How does an antibody hold a surface that offers a little of everything? The site here mixes acidic and basic side chains, a few greasy ones, some aromatic rings and a histidine. It also has a stretch rich in glycine, where there is little side chain to grip and the backbone lies exposed. A binder has to match charge with charge, cover the nonpolar spots and reach bare backbone, all at once.

The target is a putative gamma-glutamylcyclotransferase from Methanocella, and the sequence shown may be only one domain of it. The binder is an antibody Fv, a VH paired with a VL. Every structure and every verdict on binding below is a computer model's estimate, not a measurement.

Target sequence: MSGISSDVFNVFVYGTLMDRARLNSLIKRIPEMHPAKVSGYRQFYDESVGYQNAERDEGSSIRGVLLSGITAQELRTLDHYEGIGEGLYRRVKVRAFTLDKKSWAEAFMYVKN

Starting design: VH: DVQLQESGPGLVKPSQSLSLTCSVTGYSGTSEALWNWIRQFPGNKLEWMGYIDYEGSTLYNPSLKNRVSITRDTSKNQFFLKLNSVTAEDTARYYCTRTQNGKAYWGQGTLVTVSA VL: DIVMTQSQKFMSTSVGDRVSITCKASQNVDKRLAWYQQKPGQSPKLLIYSASTRYTGVPDRFTGSGSGTDFTLTINNMKSEDLADYFCQQLVGTNRTFGAGTKLELK

This is the structural model for those sequences.
Amino acid sequence: MSGISSDVFNVFVYGTLMDRARLNSLIKRIPEMHPAKVSGYRQFYDESVGYQNAERDEGSSIRGVLLSGITAQELRTLDHYEGIGEGLYRRVKVRAFTLDKKSWAEAFMYVKN
Amino acid sequence: DVQLQESGPGLVKPSQSLSLTCSVTGYSGTSEALWNWIRQFPGNKLEWMGYIDYEGSTLYNPSLKNRVSITRDTSKNQFFLKLNSVTAEDTARYYCTRTQNGKAYWGQGTLVTVSA
Amino acid sequence: DIVMTQSQKFMSTSVGDRVSITCKASQNVDKRLAWYQQKPGQSPKLLIYSASTRYTGVPDRFTGSGSGTDFTLTINNMKSEDLADYFCQQLVGTNRTFGAGTKLELK
């Protein structure tokens, strides 16, 4: 039993975390990035918080970026940035389709609520 | 309504540790929130010191060089600041705050003087 | 650290004036910026969060604007009760830094 897969994660991003400079300032590296799509959600600008957000909407999809090889420590850093501890965003599990590799991956995505 | 009240010694000697308590009322349970310490120096400069979240995860101001520790006692609705190895430059009014979804509630603050 | 610069340390104004207080971030902070008001002897009070959203009970003469690195707090029809220190704070970095403040004074 390896347990290796539990040490790295995929994160699908559609807002400010798509910015390479932002990623580098937070986790001190540029992770592997793939253009990707998540189905079953729609993206919108949320006036109540002043940020891009997502909500479940069957028949819709979000285009964004898949970050691969994210460590547990890096995930905690991204959680702090997304305000998980104050309930600003939450992590959900999604399936993302990579547009360059044309393959599916399980990933986390940040959504309001 | 959430209310926060700071308490602790007003005078601390150099090289000792500063310890403060934030008592929280009007707070119901384990709601997602950040519990921060912020200080204000003579001359009004504000400095965020760190927070503890509802799960106990902490984030600290890197410039405090690991002198800071924030802990909590959820059974008493309290959270705590410890600042080690203080100098006169740590003289400030210390505030505890609660933030949630960008909104913030502040205590009245407590003055701490570091003097021999 | 993300440095928040309030270039105006003091501003002289009169009742009825339109006042604009500026804040610049050394890095893109998107809209994760708050404005605080602090009157003498009081704790800071949240005015604006998310760069432009007024907190509950804040008069509509206070407006926040900007995104990224350049932000402005505007007070329309300045009133004597608006005499205070004003601080910006960014909520992006691992150190959630404040500007040095702008003190609003009567002429």

Residues are numbered sequentially along each chain. In the starting model, VH lies over the target's His80 and Gly85 to Gly87, while VL covers Thr16, Arg22, Val49 to Tyr51 and Tyr81. This design is the first baseline. Each step changes the current baseline, and a mutation is carried forward only if the prediction improves.

## Step 1: VL Y49P

VL Tyr49 is a framework residue at the edge of the interface, only grazing the target's Ser48. Relative to the baseline, is the Y49P variant a tighter or a looser binder?

Looser, the model predicts, so the baseline stands. No reliable placement emerges for Pro49. So slight a contact hardly explains the loss, though proline's rigidity may disturb the loop around it.

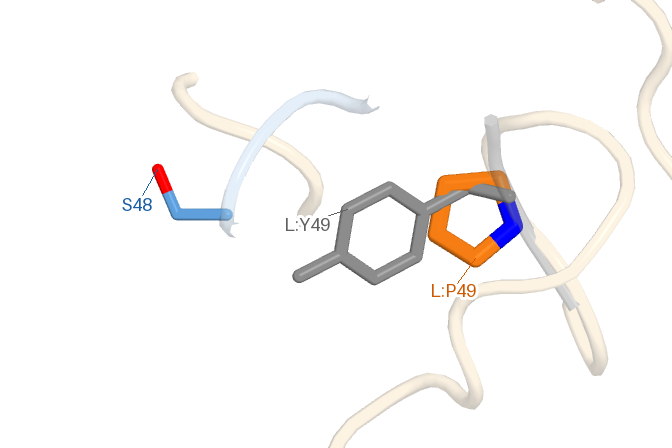
VL Y49P beside the target's Ser48, with the old side chain in gray, the new one in orange and the target in blue. Only one of the repeated predictions is pictured each time, with dashes for its possible hydrogen bonds; the discussion ignores those that don't recur across predictions.

## Step 2: VH T99N

VH Thr99 sits in CDR-H3, the third binding loop of the heavy chain, where it makes marginal contact with the target's Glu86. Is the T99N variant a stronger or weaker binder than the baseline?

Weaker, by prediction, and Thr99 stays. The model is unsure where Asn99 goes, and the old contact is too small to account for the result.

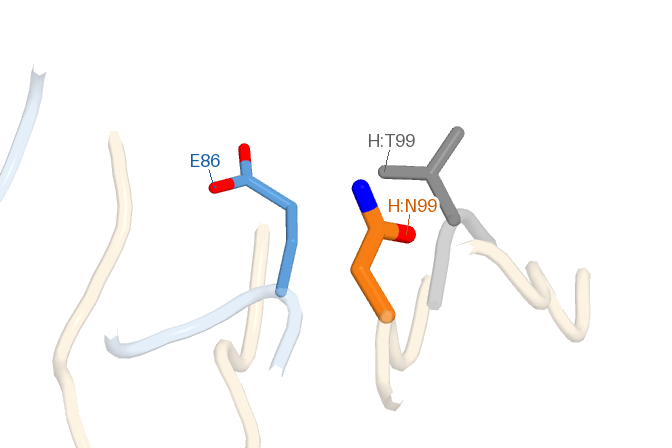
VH T99N near the target's Glu86.

## Step 3: VH T99I

The same threonine, with the same light touch on Glu86, now becomes a greasy isoleucine. Sort T99I into one of three bins: stronger binder, weaker binder, or no change.

Weaker binder, according to the model, and the baseline is unchanged. Ile99 has no dependable position either. One replacement at this position is polar and the other nonpolar, yet both are predicted to lose, so polarity alone doesn't explain it.

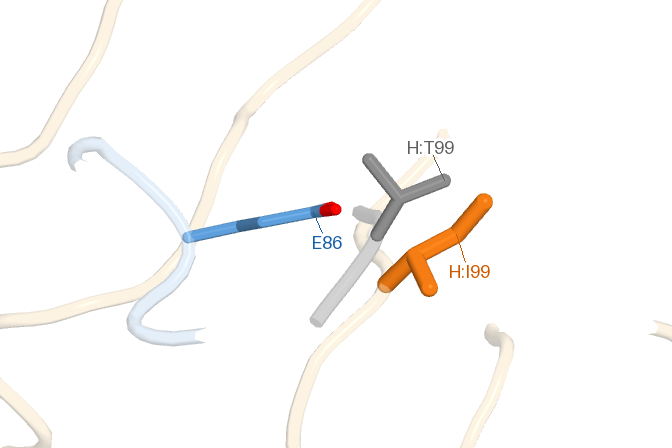
VH T99I, laid onto the earlier pose, near the target's Glu86.

## Step 4: VL D30S

VL Asp30 is in CDR-L1, the light chain's first binding loop. It rests against the target's Thr16 and hydrogen-bonds to Tyr81. Does D30S give the target a stronger partner than the baseline?

No, a weaker one is predicted, and Asp30 remains. The model can't place Ser30 with confidence. Serine is smaller and uncharged, so it probably has less to offer both neighbors.

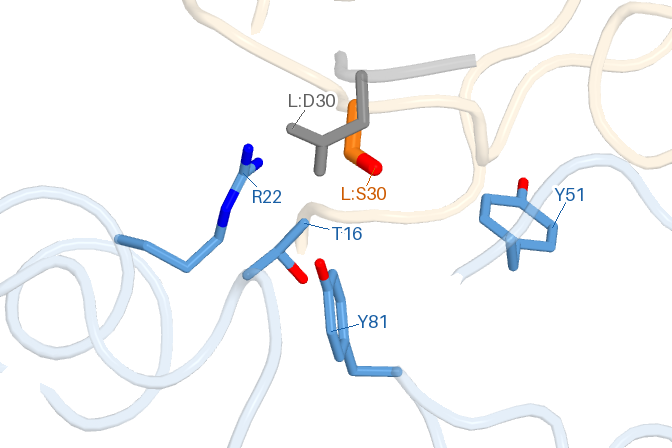
VL D30S among the target's Thr16, Arg22, Tyr51 and Tyr81.

## Step 5: VH G102K + VL Q27Y + VL V92W

Three mutations arrive together. VH Gly102, in CDR-H3, brushes the target's Glu86. VL Gln27, in CDR-L1, lightly meets Arg22. VL Val92, in CDR-L3, sits against Tyr81. Is complex formation favored or disfavored by the trio?

Disfavored, in the model's estimate, and none of the three is kept. All the new side chains lack a trustworthy position. Each is much larger than the one it replaces, so crowding is a fair guess, but the step can't say which mutation does the harm.

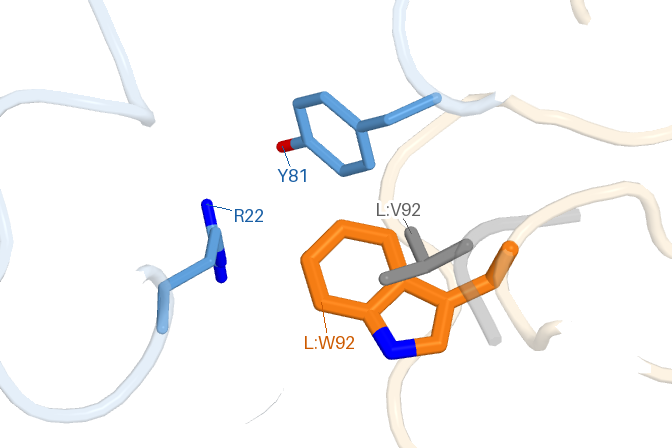
VL V92W, one of the three mutations, near the target's Arg22 and Tyr81.

## Step 6: VL K31P

VL Lys31 follows Asp30 in CDR-L1. It hydrogen-bonds to the target's Tyr45 and lies along Gly50. Is binding worse or better with K31P?

Worse, the model expects, and Lys31 stays. Where Pro31 would settle is unclear. Proline has neither the long side chain nor the charge of lysine, which likely costs the polar contact with Tyr45.

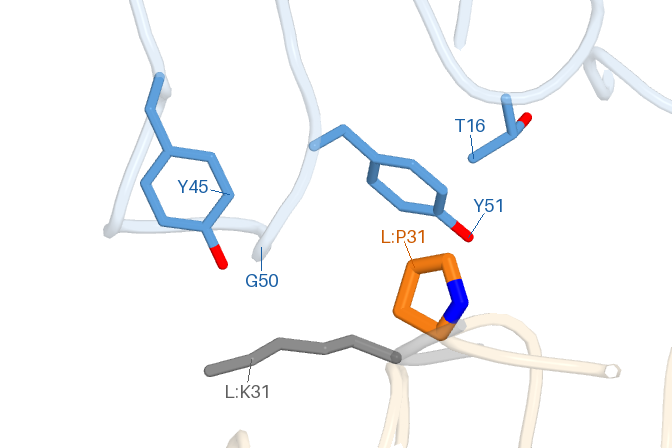
VL K31P near the target's Thr16, Tyr45, Gly50 and Tyr51.

## Step 7: VH L34R

VH Leu34, in CDR-H1, nestles against the target's Gly85 and Glu86. Relative to the baseline, is the L34R variant a tighter or a looser binder?

Looser, by prediction, so the leucine is retained. The model offers no firm position for Arg34. A positive charge beside Glu86 might look attractive, but the swap also gives up a compact nonpolar side chain, and that may matter more here.

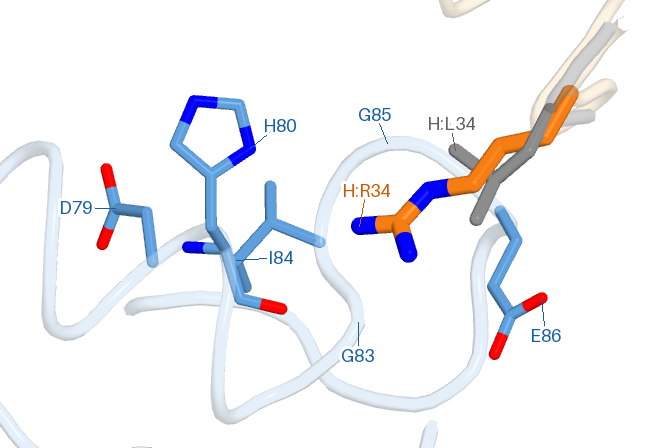
VH L34R, laid onto the earlier pose, around the target's His80, Gly85 and Glu86.

## Step 8: VL N28D

VL Asn28, in CDR-L1, reaches the target's Arg22 through its own backbone, which makes a hydrogen bond. Is the N28D variant a stronger or weaker binder than the baseline?

Weaker, the model predicts, and Asn28 is kept. Asp28 gets no settled position. An acid near an arginine would ordinarily seem helpful, so the known contacts leave this result unexplained.

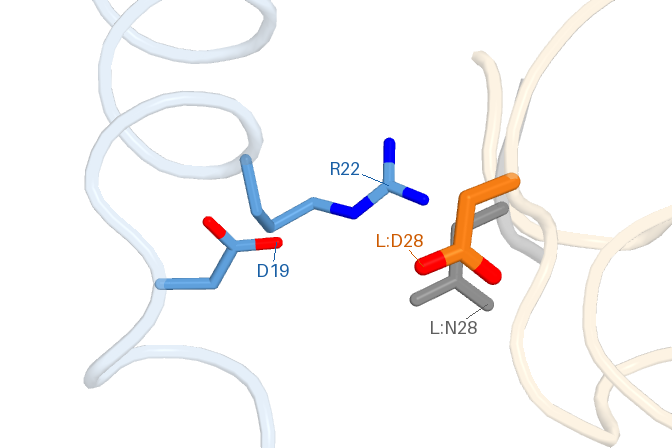
VL N28D, laid onto the earlier pose, near the target's Asp19 and Arg22.

## Step 9: VH A33H

VH Ala33, in CDR-H1, pairs backbone to backbone with the target's Gly85. Sort A33H into one of three bins: stronger binder, weaker binder, or no change.

Weaker binder, in the model's view, and the alanine stays. The pose around His33 is uncertain. Histidine is far bulkier than alanine, and that bulk may not fit where the two backbones come so close.

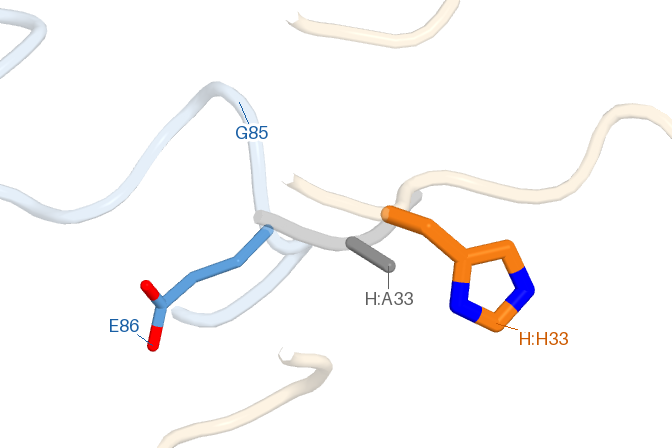
VH A33H beside the target's Gly85 and Glu86.

## Step 10: VH Y51P + VH Y54N + VL R32I

Another trio. In CDR-H2, VH Tyr51 hydrogen-bonds to the target's His80 and lies against it, while VH Tyr54 covers Gly85. In CDR-L1, VL Arg32 sits against the target's Tyr51 and Tyr81, hydrogen-bonds to the backbone of Tyr81 and forms a salt bridge with Glu82. Does this set give the target a stronger partner than the baseline?

No, a weaker one is predicted, and all three original residues remain. None of the replacements is placed with confidence. Together they remove two aromatic rings and a positive charge, a plausible cost, though the blame can't be divided among them.

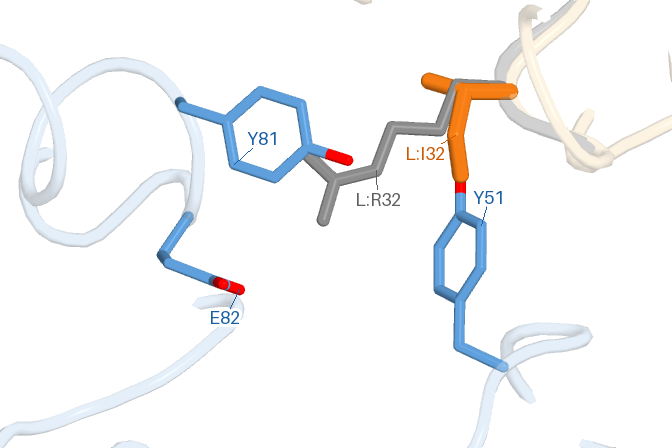
VL R32I, one of the three mutations, laid onto the earlier pose near the target's Tyr51, Tyr81 and Glu82.

## Step 11: VH E32G

VH Glu32, in CDR-H1, rests against the target's Glu86 and Gly87. Is complex formation favored or disfavored by E32G?

Disfavored, the model estimates, and Glu32 stays. No clear arrangement appears for the glycine. Having no side chain, it presumably gives up the contact that glutamate made.

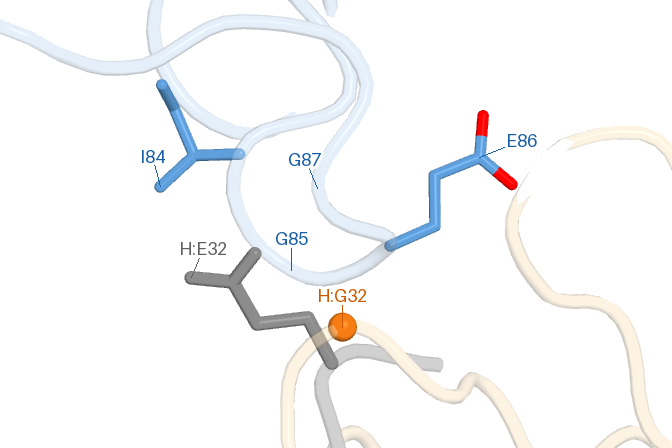
VH E32G, laid onto the earlier pose, near the target's Ile84, Gly85, Glu86 and Gly87.

## Step 12: VH E32S

The same glutamate, with the same two neighbors, now becomes serine, which is small but polar. Is binding worse or better with E32S?

Worse, by prediction, and the baseline holds. Ser32 is no easier to place than the glycine was. Both replacements are shorter than glutamate and uncharged, so lost reach or lost charge could explain the pair.

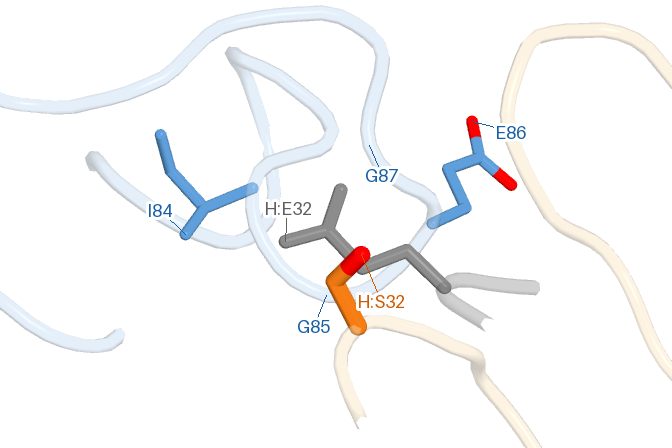
VH E32S near the target's Ile84, Gly85, Glu86 and Gly87.

## Step 13: VH N101V

VH Asn101, in CDR-H3, only skims the target's Glu86, Gly87 and Leu88. Relative to the baseline, is the N101V variant a tighter or a looser binder?

Tighter, the model predicts, and N101V joins the baseline. Val101 now sits firmly against Glu86 and Leu88. Elsewhere, VL Arg96 gains a salt bridge with Glu86, while VL Asp30 loses its contact with Thr16. A nonpolar side chain probably suits Leu88 better than asparagine does.

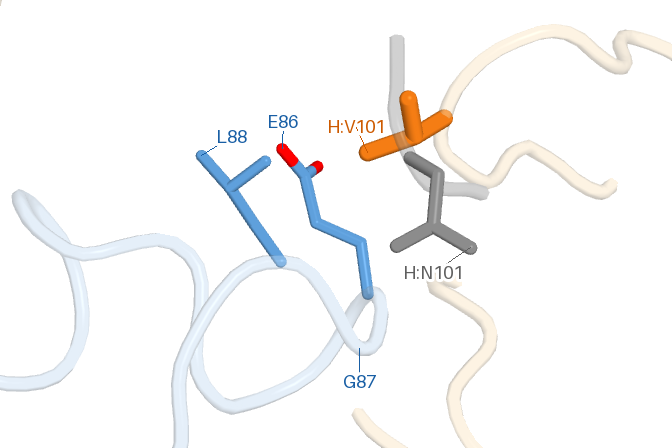
VH N101V against the target's Glu86, Gly87 and Leu88.

## Step 14: VL R32Y

In the new baseline, the side chain of VL Arg32 hydrogen-bonds to the backbone of the target's Tyr81. Is the R32Y variant a stronger or weaker binder than the baseline?

Much weaker, in the model's estimate, so the arginine stays. Tyr32 has no convincing pose. Tyrosine can still form hydrogen bonds but lacks arginine's positive charge, a likely handicap on a surface with acids such as Glu82 and Glu86 nearby.

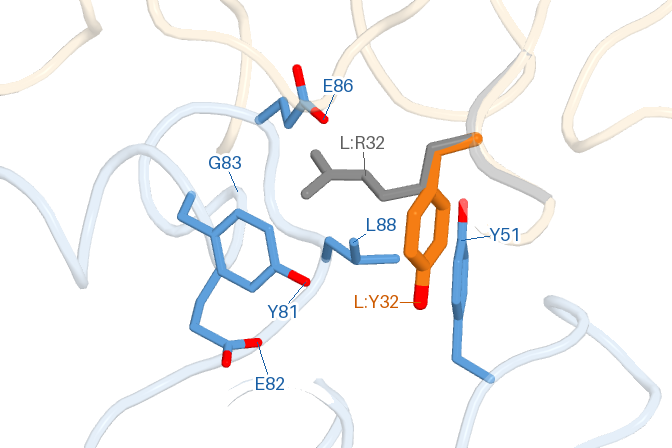
VL R32Y, laid onto the earlier pose, among the target's Tyr51, Tyr81, Glu82 and Glu86.

## Step 15: VL S50H + VL V92I + VL T94L

Three light-chain mutations come as a set. Ser50, in CDR-L2, has a faint contact with the target's Tyr51. Val92, in CDR-L3, lies against Tyr81. Thr94, also in CDR-L3, has no lasting contact with the target. Sort the set into one of three bins: stronger binder, weaker binder, or no change.

Stronger binder, the model predicts, and all three enter the baseline. His50 now meets Val49, Ile92 touches both Arg22 and Tyr81, and Leu94 reaches Leu26 and Thr77. Each new side chain is larger and has more contact with the target, which may explain the gain, but their separate shares are unknown.

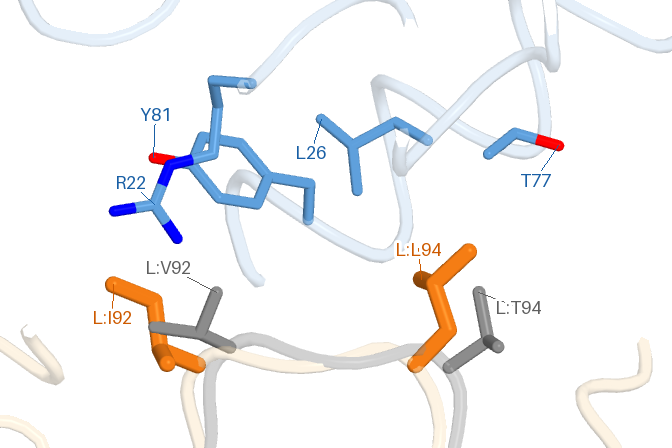
VL V92I and T94L near the target's Arg22, Leu26, Thr77 and Tyr81.

## Step 16: VL L94F

The newly installed VL Leu94 sits against the target's Leu26 and Thr77. Does L94F give the target a stronger partner than the baseline?

No, a weaker one is predicted, and Leu94 stays. This time the new side chain is placed clearly, and Phe94 meets the same two residues. The contacts therefore don't reveal why the model prefers leucine.

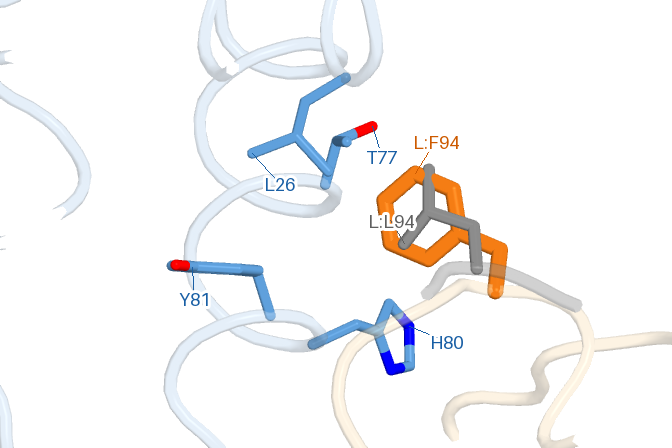
VL L94F near the target's Leu26, Thr77, His80 and Tyr81.

## Step 17: VH Y51Q

VH Tyr51 still lies against the target's His80 and hydrogen-bonds to it. Is complex formation favored or disfavored by Y51Q?

Strongly disfavored, according to the model, and the tyrosine remains. Gln51 has no credible position. Glutamine can form hydrogen bonds but has no aromatic ring, so the ring is probably a large part of what Tyr51 brings to His80.

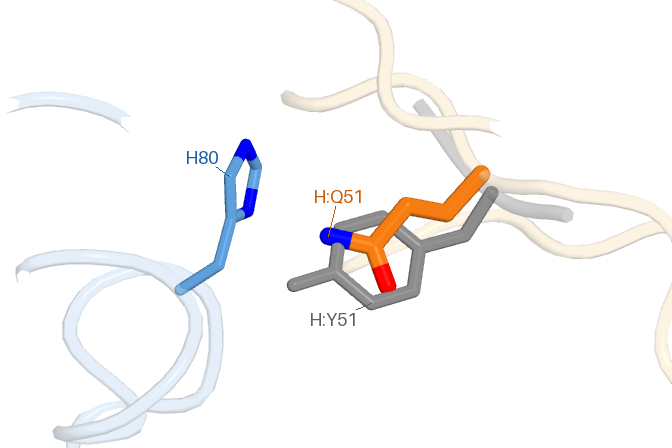
VH Y51Q, laid onto the earlier pose, beside the target's His80.

## Step 18: VL D30F

VL Asp30 has by now slipped to a weak contact with the target's Thr16 and Gly50. Is binding worse or better with D30F?

Better, and by a wide margin, the model predicts, so D30F is carried forward. Phe30 settles against Thr16, Gly50 and Tyr51. Other contacts shift too: VH Glu32 hydrogen-bonds to Asn113, VH Val101 pairs backbone to backbone with Glu86, and the VL Lys31 side chain hydrogen-bonds to the backbone of Glu47. VH Asp53 loses Gly85, and VL Arg32 loses its hydrogen bond to Tyr81. Phenylalanine's large aromatic surface likely covers this patch better than a small charged residue.

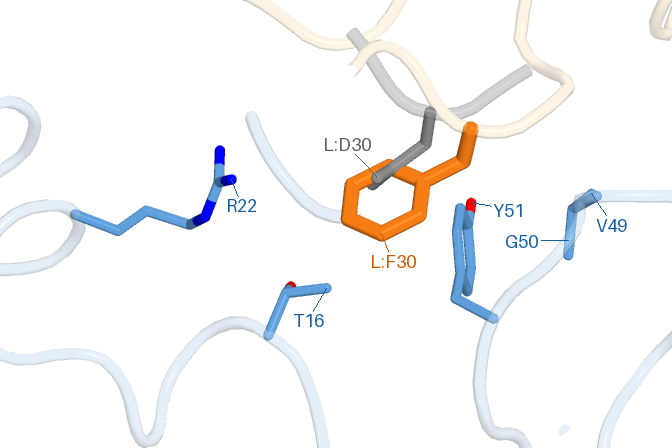
VL D30F among the target's Thr16, Arg22, Val49, Gly50 and Tyr51.

The last step gives the best design overall, predicted to bind far better than the start. It carries VH N101V and VL D30F + S50H + V92I + T94L.

Final design: VH: DVQLQESGPGLVKPSQSLSLTCSVTGYSGTSEALWNWIRQFPGNKLEWMGYIDYEGSTLYNPSLKNRVSITRDTSKNQFFLKLNSVTAEDTARYYCTRTQVGKAYWGQGTLVTVSA VL: DIVMTQSQKFMSTSVGDRVSITCKASQNVFKRLAWYQQKPGQSPKLLIYHASTRYTGVPDRFTGSGSGTDFTLTINNMKSEDLADYFCQQLIGLNRTFGAGTKLELK

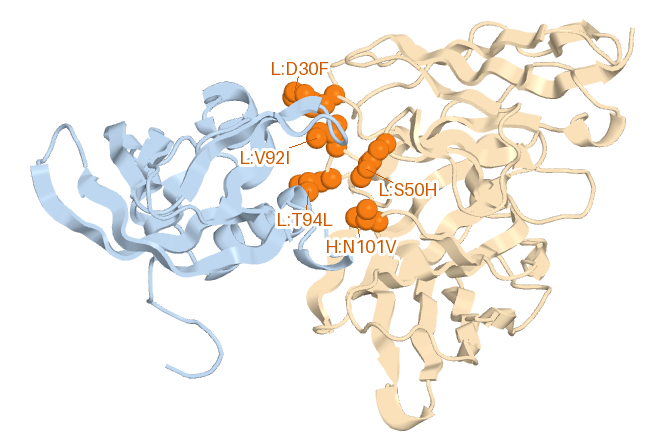
The whole final complex, with the target in pale blue, the binder in pale orange and the changed side chains as orange spheres.

## What this target wants from a binder

The predictions favor a VH that keeps Tyr51 on the target's His80. Glutamine there is predicted to be much worse, and proline appears only in a losing trio. In CDR-H1, they favor Glu32 over glycine or serine, nonpolar Leu34 over arginine, and small Ala33 over histidine beside Gly85. In CDR-H3, they favor a nonpolar residue at 101, facing Glu86 and Leu88. Thr99 is best left alone, for reasons the contacts don't show.

On VL, position 30 stands out. A large aromatic side chain is favored against Thr16, Gly50 and Tyr51, while serine looks worse than the original aspartate. Next to it, Lys31 is favored over proline, and in the final model it lies along Ser48 to Gly50. Arg32 seems to need its positive charge: tyrosine is predicted to be much worse, isoleucine loses as part of a trio, and the final model pairs the arginine with Glu86. VL Arg96 forms a salt bridge with Glu86 as well, though no step changes it. Asn28 and Tyr49 are also better kept, without a clear reason.

Around the target's Leu26, Thr77 and Tyr81, the predictions favor mid-sized nonpolar side chains. Leucine beats phenylalanine at VL 94. Isoleucine at 92 belongs to a winning set and tryptophan to a losing one, so that preference is less certain, as is the value of His50.

The things to avoid are proline in the VL contact loop at 31, bulk where VH backbone meets Gly85, and the loss of charge at VL 32 or of the aromatic ring at VH 51. All of this is what a model expects, and whether the design binds remains unknown.